# Fitting a minibinder to a bacterial Fido domain

The binder covers a largely helical surface of a bacterial Fido domain-containing protein, where hydrophobic side chains lie beside polar and charged loops.

Target: MLDIHQRQIQRFGGTNGVRDEGLLDSALAQPQATFGGELLHPTIGEQAAAYLYHLAMNHPFIDGNKRTAFAVMLTFLNLNSYTVNLSQEQAYNLVIRVVQREISKEELSVFLELHLQRK

Starting binder: PLDVKDAIEQAFKEFLEFFKPFDDDDDDDFDDEGLDEDELKEEFKEAFEEASKNTNSKNQEDIIRNVAKIFSKLDKFIKRKRKKQ

Co-folded model of the target and the binder:
């Protein structure tokens, strides 16, 4: 009985891969956040930046926070019919600059918008 | 509206182009040259199928949460392969 509940918790998000479910939930809520009924991140580039920034900075996973944050941002863009035109080194340096606090979320959004490609 | 499966698979293809230079914050910089692209594709397929079973979500937040689980499992696979060497 208790073992069944523990297995369900592990299946839904209490797995070894997530360090802090609250930090994950907080990061995932930011891109669609509103204030006074208005989106805080009204453009696709701003929402993509919010996904990458908050996941990378909140560190919600035990491992792979940088890779997972980038992959989540890519999925969001693809869901909205976009992709990014970045080299391997550009993508890596971008994420490192975010984590090292060398680029703000607003600067990140401007950079992403310059590199977005509509599919 | 875009097919969710297609979107996740496209993100995985783009991720494969970028994953090798990424360094994680749990360990030092390390070289993952021992990883095979075909092994990563198989692990992605398994993670995608596991995360997608018992869910028929059209909510973007739920989709993105499943994506996070998929790529978290890929990262654990990468770390496991490295430790065996």
């Amino acid at each position: 009985m208790l073992d069944i509940h523990q297995r369900q918790i592990q299946r839904f998000g209490g797995t070894n891969g997530v360090r802090d479910e609250g930090l994950l939930d907080s990061a995932l809520a930011q891109p669609q956040a509103t204030f006074g009924g208005e989106l805080l991140h009204p453009t696709i580039g701003e929402q993509a930046a919010a996904y990458l920034y908050h996941l990378a900075m909140n560190h919600p996973f035990i491992d792979g926070n940088k890779r997972t944050a980038f992959a989540v941002m890519l999925t969001f863009l693809n869901l909205n019919s976009y992709t990014v035109n970045l080299s391997q080194e550009q993508a890596y340096n971008l994420v490192i600059r975010v984590v090292q606090r060398e680029i703000s979320k607003e600067e990140l959004s401007v950079f992403l918008e310059l590199h977005l490609q509509r599919k | 509206p875009l097919d969710v499966k297609d979107a996740i698979e496209q993100a995985f293809k783009e991720f494969l182009e970028f994953f090798k230079p990424f360094d994680d914050d749990d360990d030092d910089d390390f070289d993952d040259e021992g990883l095979d692209e075909d092994e990563l594709k198989e692990e992605f397929k398994e993670a995608f199928e596991e995360a997608s079973k018992n869910t028929n979500s059209k909510n973007q937040e739920d989709i993105i949460r499943n994506v996070a689980k998929i790529f978290s499992k890929l990262d654990k696979f990468i770390k496991r392969k490295r430790k065996k060497q």

All structures and binding outcomes here come from computation, not experiment. Each mutant carries one or more replacements in the binder and is compared with the parent, the best design so far.

## L2R, A7F and E61D

How do these replacements change binding?

Prediction: They erode it. Binder Arg2 loses leucine's contact with target Asn78, and Asp61 remains peripheral. In the binder's first helix, Phe7 reaches target Thr75 while Ala11 loses Leu74 and Thr75. The ring may crowd this interface, though its effect is not isolated.

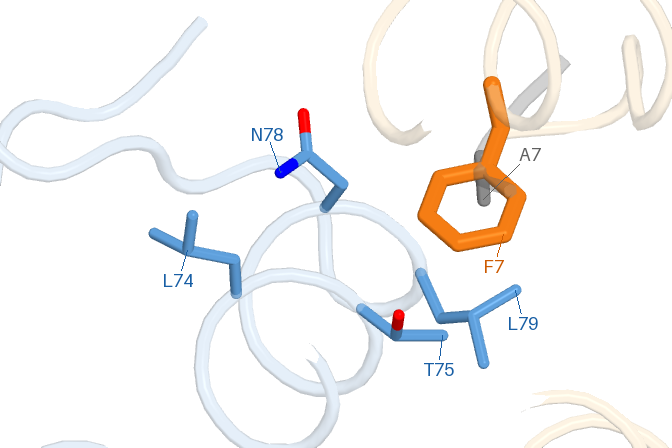
A7F beside target Thr75, Asn78 and Leu79, with the old side chain gray, the new orange and target residues blue. In every panel, a dashed line is a polar contact in that particular model; the description keeps to bonds found in a majority of the models.

## D75N

Does D75N help, hurt or make no difference?

Prediction: It is neutral. In the binder's third helix, Asn75 trades a salt bridge with target Arg67 for a hydrogen bond, and bonds to the backbone of Asp63 instead of Gly64. A neutral polar group apparently suffices.

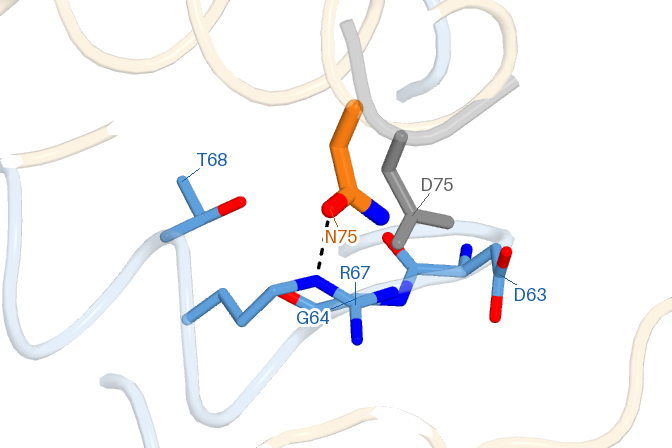
D75N with target Asp63, Gly64 and Arg67.

## F18Y, P21A and F71L

Where does this mutant land relative to the parent?

Prediction: Above it, becoming the new parent. Binder Tyr18 keeps phenylalanine's packing against target Phe70 and Ala91, adds Leu74, and hydrogen-bonds to the Leu86 backbone. Binder Ala21 still meets target Gln88, while Leu71 only grazes Ala71. Tyrosine's hydroxyl is a plausible contributor, but the three replacements share the credit.

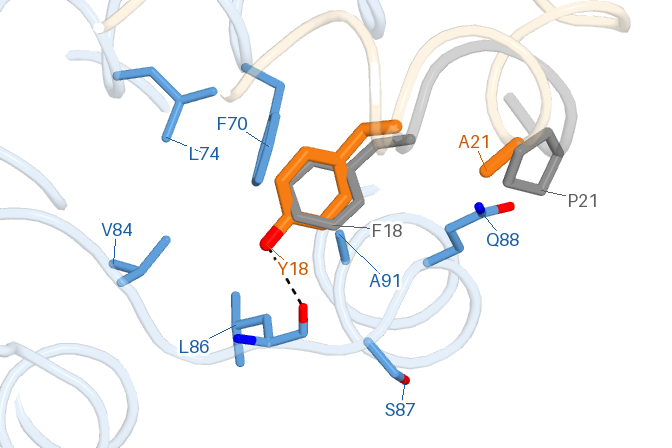
F18Y and P21A with target Phe70, Leu74, Leu86 and Gln88.

## D23P

How does D23P stack up against the parent?

Prediction: Roughly level. Binder Asp23, in the loop after the first helix, only brushes target Arg67, and proline finds no lasting partner, so little is lost or gained.

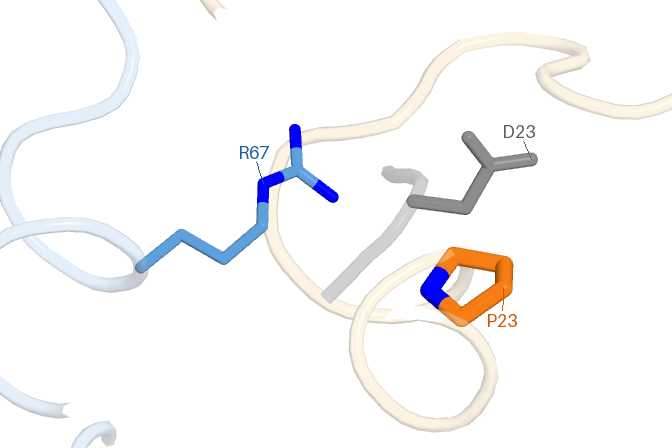
D23P near target Arg67.

## A68L

Does A68L impair binding?

Prediction: No, binding is left intact. Binder Leu68, in the third helix, keeps alanine's contact with target Phe61 and adds Leu24. Losses elsewhere, including binder Gln60's contacts with target Leu79 and Asn80, may offset the extra packing.

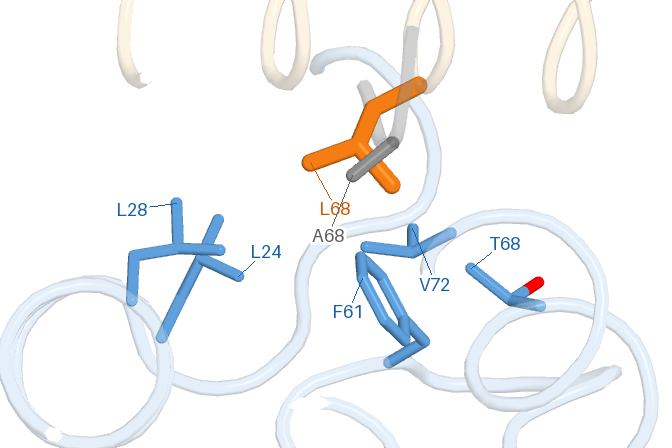
A68L with target Leu24 and Phe61.

## A21S

True or false: A21S boosts affinity.

Prediction: False; affinity stays level. At the end of the binder's first helix, serine rests against target Gln88 as alanine does, and its hydroxyl gains no hydrogen bond to the target.

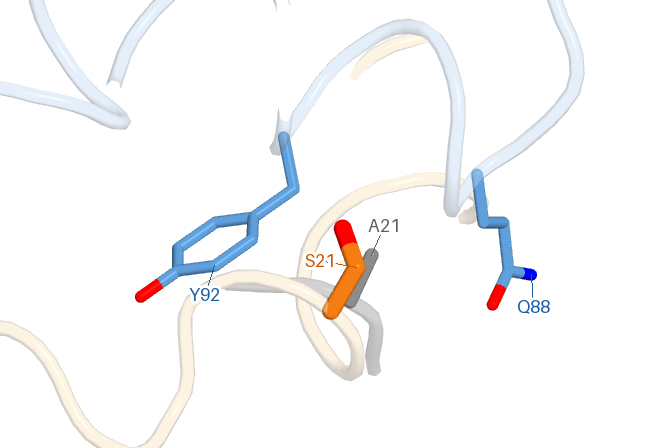
A21S with target Gln88 and Tyr92.

## F22I

What does F22I do to binding?

Prediction: It boosts binding, and this mutant becomes the parent. Binder loop residue Ile22 keeps the ring's packing against target Lys66, Arg67, Phe70 and Val95 but gives up Tyr92. Binder Phe19 gains a backbone hydrogen bond to target Arg67, and Asp24 a salt bridge with Lys66. The smaller, branched side chain may let the loop settle better.

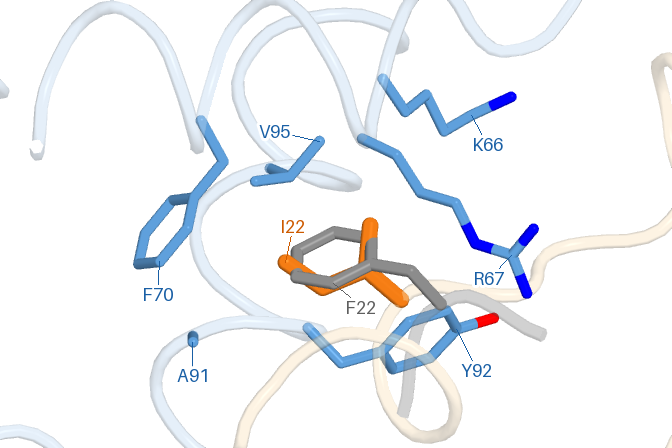
F22I with target Lys66, Arg67, Phe70 and Val95.

## F19K, E61Y and R65D

Is this combination helpful, harmful or neutral?

Prediction: Very harmful. Binder Lys19 loses phenylalanine's hold on target Arg67. Binder Asp65 faces target Asp25 with a like charge, where arginine forms a salt bridge. Both changes plausibly outweigh binder Tyr61's new contacts with target Gln32 and Gln47.

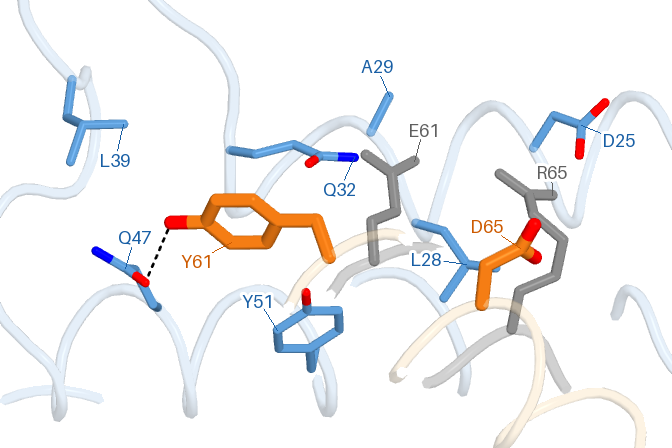
E61Y and R65D with target Asp25, Gln32 and Gln47.

## E14L, Y18I and D75N

Where does this mutant fall against the parent?

Prediction: Far below it. Binder Leu14 touches target Leu74 but cannot make glutamate's hydrogen bonds to Asn78 and Thr83. Binder Ile18 retains only target Phe70 from tyrosine's broad patch, and the binder shifts. Asn75 still bonds to target Arg67 and is tolerated alone, so the first-helix replacements are likelier causes.

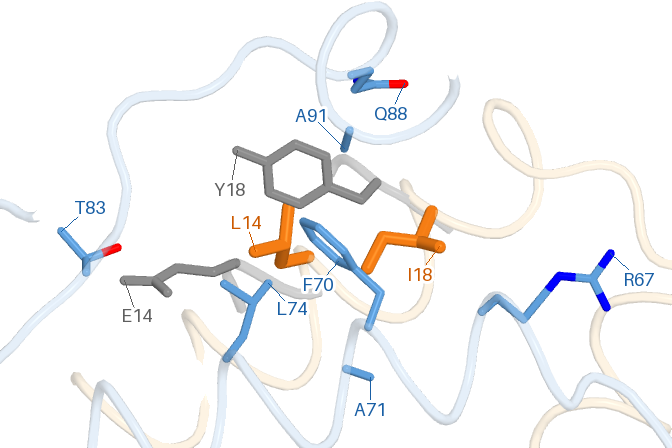
Y18I and E14L with target Phe70, Leu74 and Thr83.

## D28P

How does D28P compare with the parent on binding?

Prediction: It falls behind. Neither aspartate nor proline at this binder loop position holds a lasting target contact, so the contacts leave the drop unexplained. Proline might restrict the loop's shape.

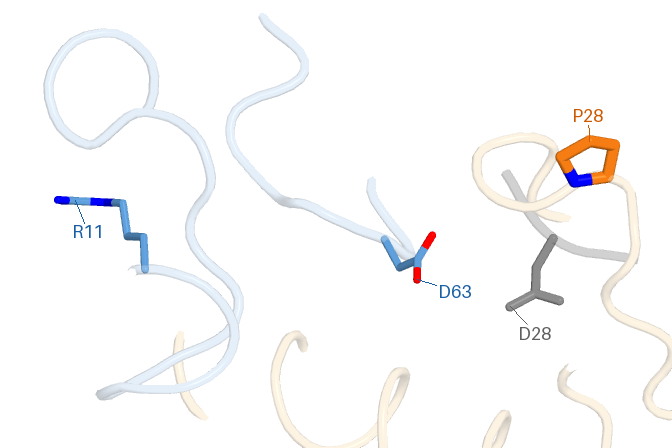
D28P with target Arg11 and Asp63.

## A11N, Q60E and D75N

Do these replacements impair binding?

Prediction: Yes, severely. Binder Asn11 abandons alanine's packing against target Leu74, Thr75 and Asn78 and bonds to Lys119, while binder Val4 and Ala7 lose target Leu79. Binder Glu60 also loses Leu79 but keeps Phe76 and Asn80, and Asn75 stays against target Arg67. A larger, polar residue at binder position 11 probably unseats the helix, though it is not tested alone.

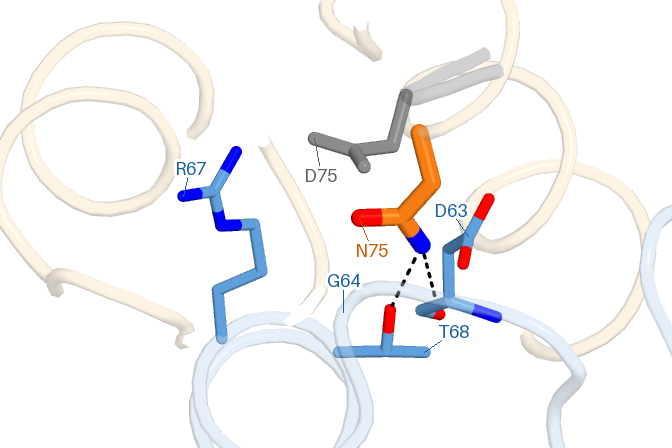
D75N with target Asp63, Gly64, Arg67 and Thr68.

## A7F and A11Q

True or false: this pair raises affinity.

Prediction: False; affinity drops sharply. Binder Phe7 loses target Leu79, and Gln11 bonds to Asn78 but loses Leu74 and Thr75. Binder Val4, Gln10 and Phe15 shed contacts too, suggesting that the alanines let the first helix lie closer to the target.

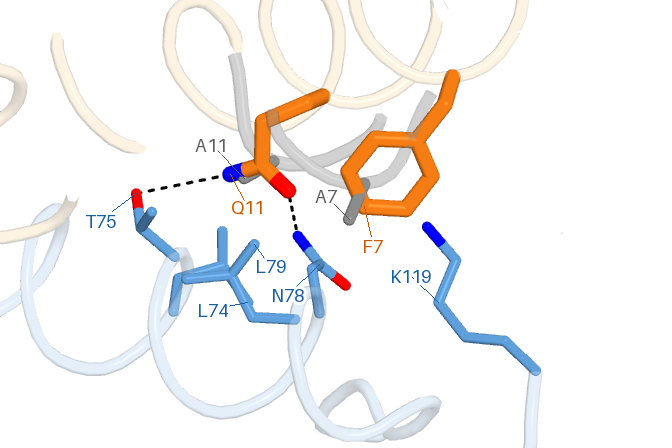
A7F and A11Q with target Leu74, Thr75, Asn78 and Leu79.

## D23F

How does D23F alter binding?

Prediction: It weakens binding. Binder Phe23 packs against target Arg67, which aspartate only skims. However, binder Phe19 loses Arg67, and Asp24 loses its salt bridge with target Lys66. The new ring seems to displace more useful interactions.

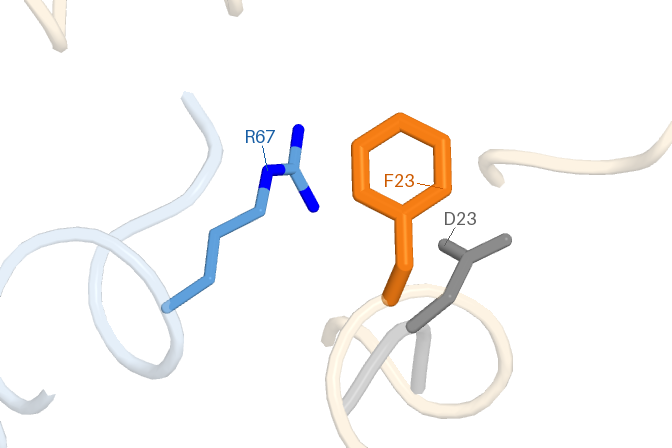
D23F beside target Arg67.

## D23P and K76I

Does this pair help, hurt or change nothing?

Prediction: It helps, and both replacements pass into the new parent. Binder Pro23 leaves the edge of target Arg67 to pack against Tyr92 and Ile96. In the third helix, binder Ile76 exchanges lysine's hydrogen bond to the target Gly14 backbone for hydrophobic contact with Ile62. D23P alone is neutral on an earlier parent, which points toward K76I, but proline's new contacts may also count.

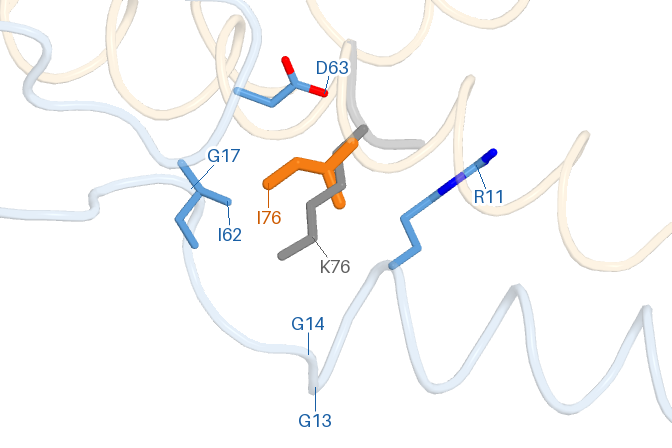
K76I with target Gly14 and Ile62.

## P23K, E43S and I64L

Where does this mutant stand relative to the parent?

Prediction: On par. Binder Lys23 keeps target Tyr92 but loses Ile96, and Ser43, in the second helix, drops a salt bridge with target Arg11. Binder Leu64 adds target Val72 and Thr75 to isoleucine's contacts with Tyr51, Phe76 and Leu79. The effects may cancel, or each may be small.

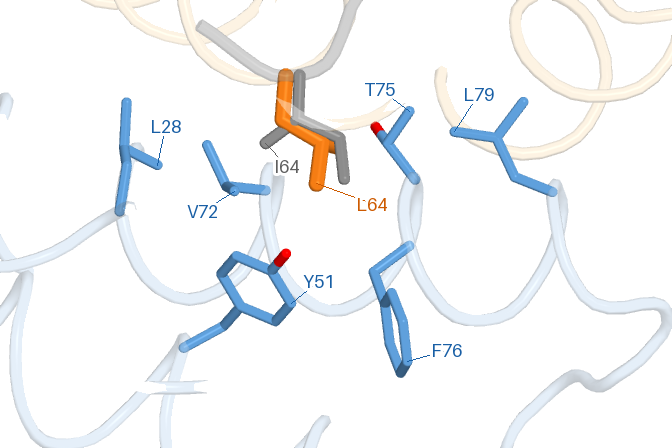
I64L with target Tyr51, Val72, Thr75, Phe76 and Leu79.

## E46K

How does E46K measure up to the parent?

Prediction: About even. Reversing this charge in the binder's second helix removes a salt bridge with target Arg11, and lysine finds no lasting partner. That bridge apparently contributes little.

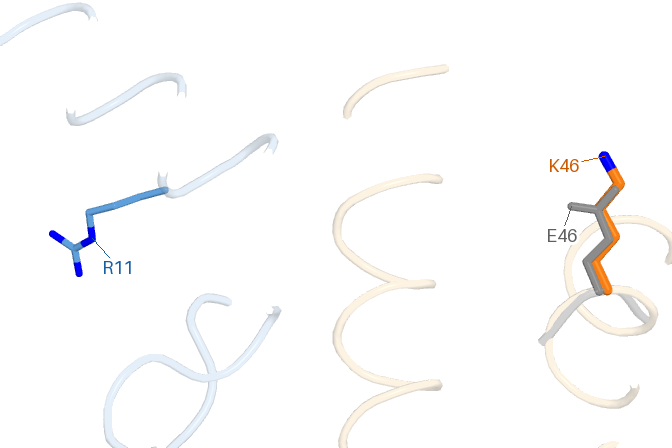
E46K near target Arg11.

## A7F and A11Q on the current parent

Does the pair impair binding in this setting?

Prediction: Yes, heavily. Binder Phe7 retains target Asn78 and Leu79, and Gln11 bonds to Thr75 and Asn78. Yet Gln11 loses target Leu74, and binder Val4, Phe15 and Tyr18 each lose a contact. New hydrogen bonds seem a poor trade for close packing.

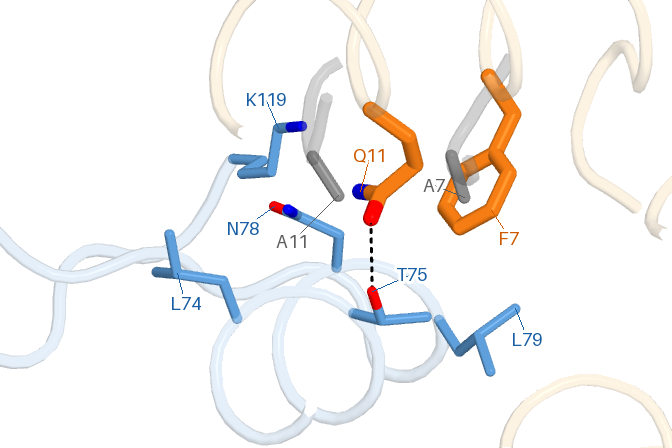
A7F and A11Q with target Leu74, Thr75, Asn78 and Leu79.

## A7F, K69I and L71F

True or false: these replacements boost affinity.

Prediction: False; affinity falls steeply. Binder Ile69 keeps target Val18 but loses Leu24 and lysine's salt bridge with Glu21, while Phe71 packs more fully against target Ala71. Binder Phe7 loses target Leu79, Ala11 loses Leu74 and Thr75, and the binder shifts. Every mutant containing A7F fares worse, which suggests crowding, although A7F never appears alone.

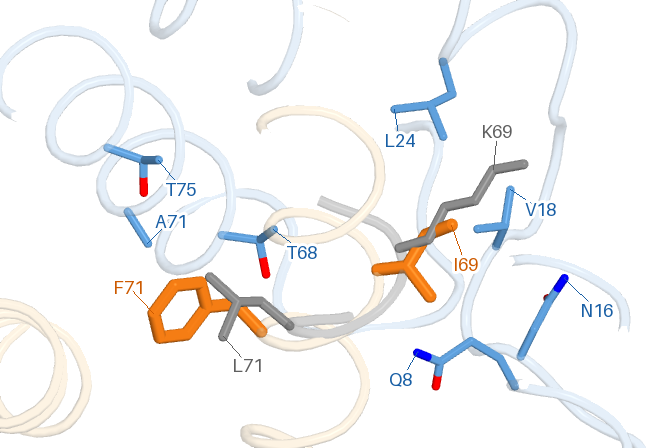
K69I and L71F with target Val18, Leu24 and Ala71.

## What this target wants

The best design carries F18Y, P21A, F22I, D23P, F71L and K76I. It is predicted to bind far better than the starting binder, with a confidently modelled interface.

Final binder: PLDVKDAIEQAFKEFLEYFKAIPDDDDDDFDDEGLDEDELKEEFKEAFEEASKNTNSKNQEDIIRNVAKILSKLDIFIKRKRKKQ

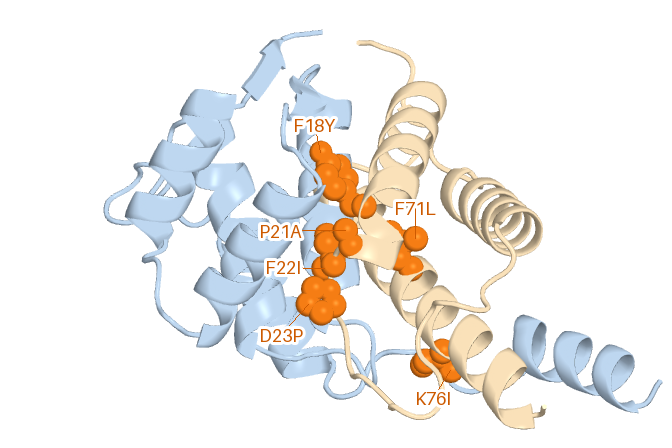
The final complex, with the target pale blue, the binder pale orange and side chains that differ from the start as orange spheres.

The predictions favor a first helix lying close against target Leu74, Thr75, Asn78 and Leu79, with alanines at binder positions 7 and 11. They also favor keeping binder Glu14 for hydrogen bonds to target Asn78 and Thr83, Tyr18 for packing and a bond to the Leu86 backbone, and Phe19 against Arg67. Isoleucine in place of phenylalanine at binder position 22, beside target Phe70 and Val95, is the only gain isolated to one replacement.

Along the third helix, the favored designs have aliphatic side chains at binder positions 64 and 76, against target Phe76 and Ile62 respectively, and positive ones at 65 and 69, facing target Asp25 and Glu21. Most of these preferences are inferred from combined replacements. Binder positions 21, 46, 68 and 75 tolerate the alternatives tried.

The predictions argue against bulk at binder positions 7 and 11, a negative charge facing target Asp25, phenylalanine at binder position 23 and proline at 28. An added contact is a doubtful gain when it costs neighboring residues theirs.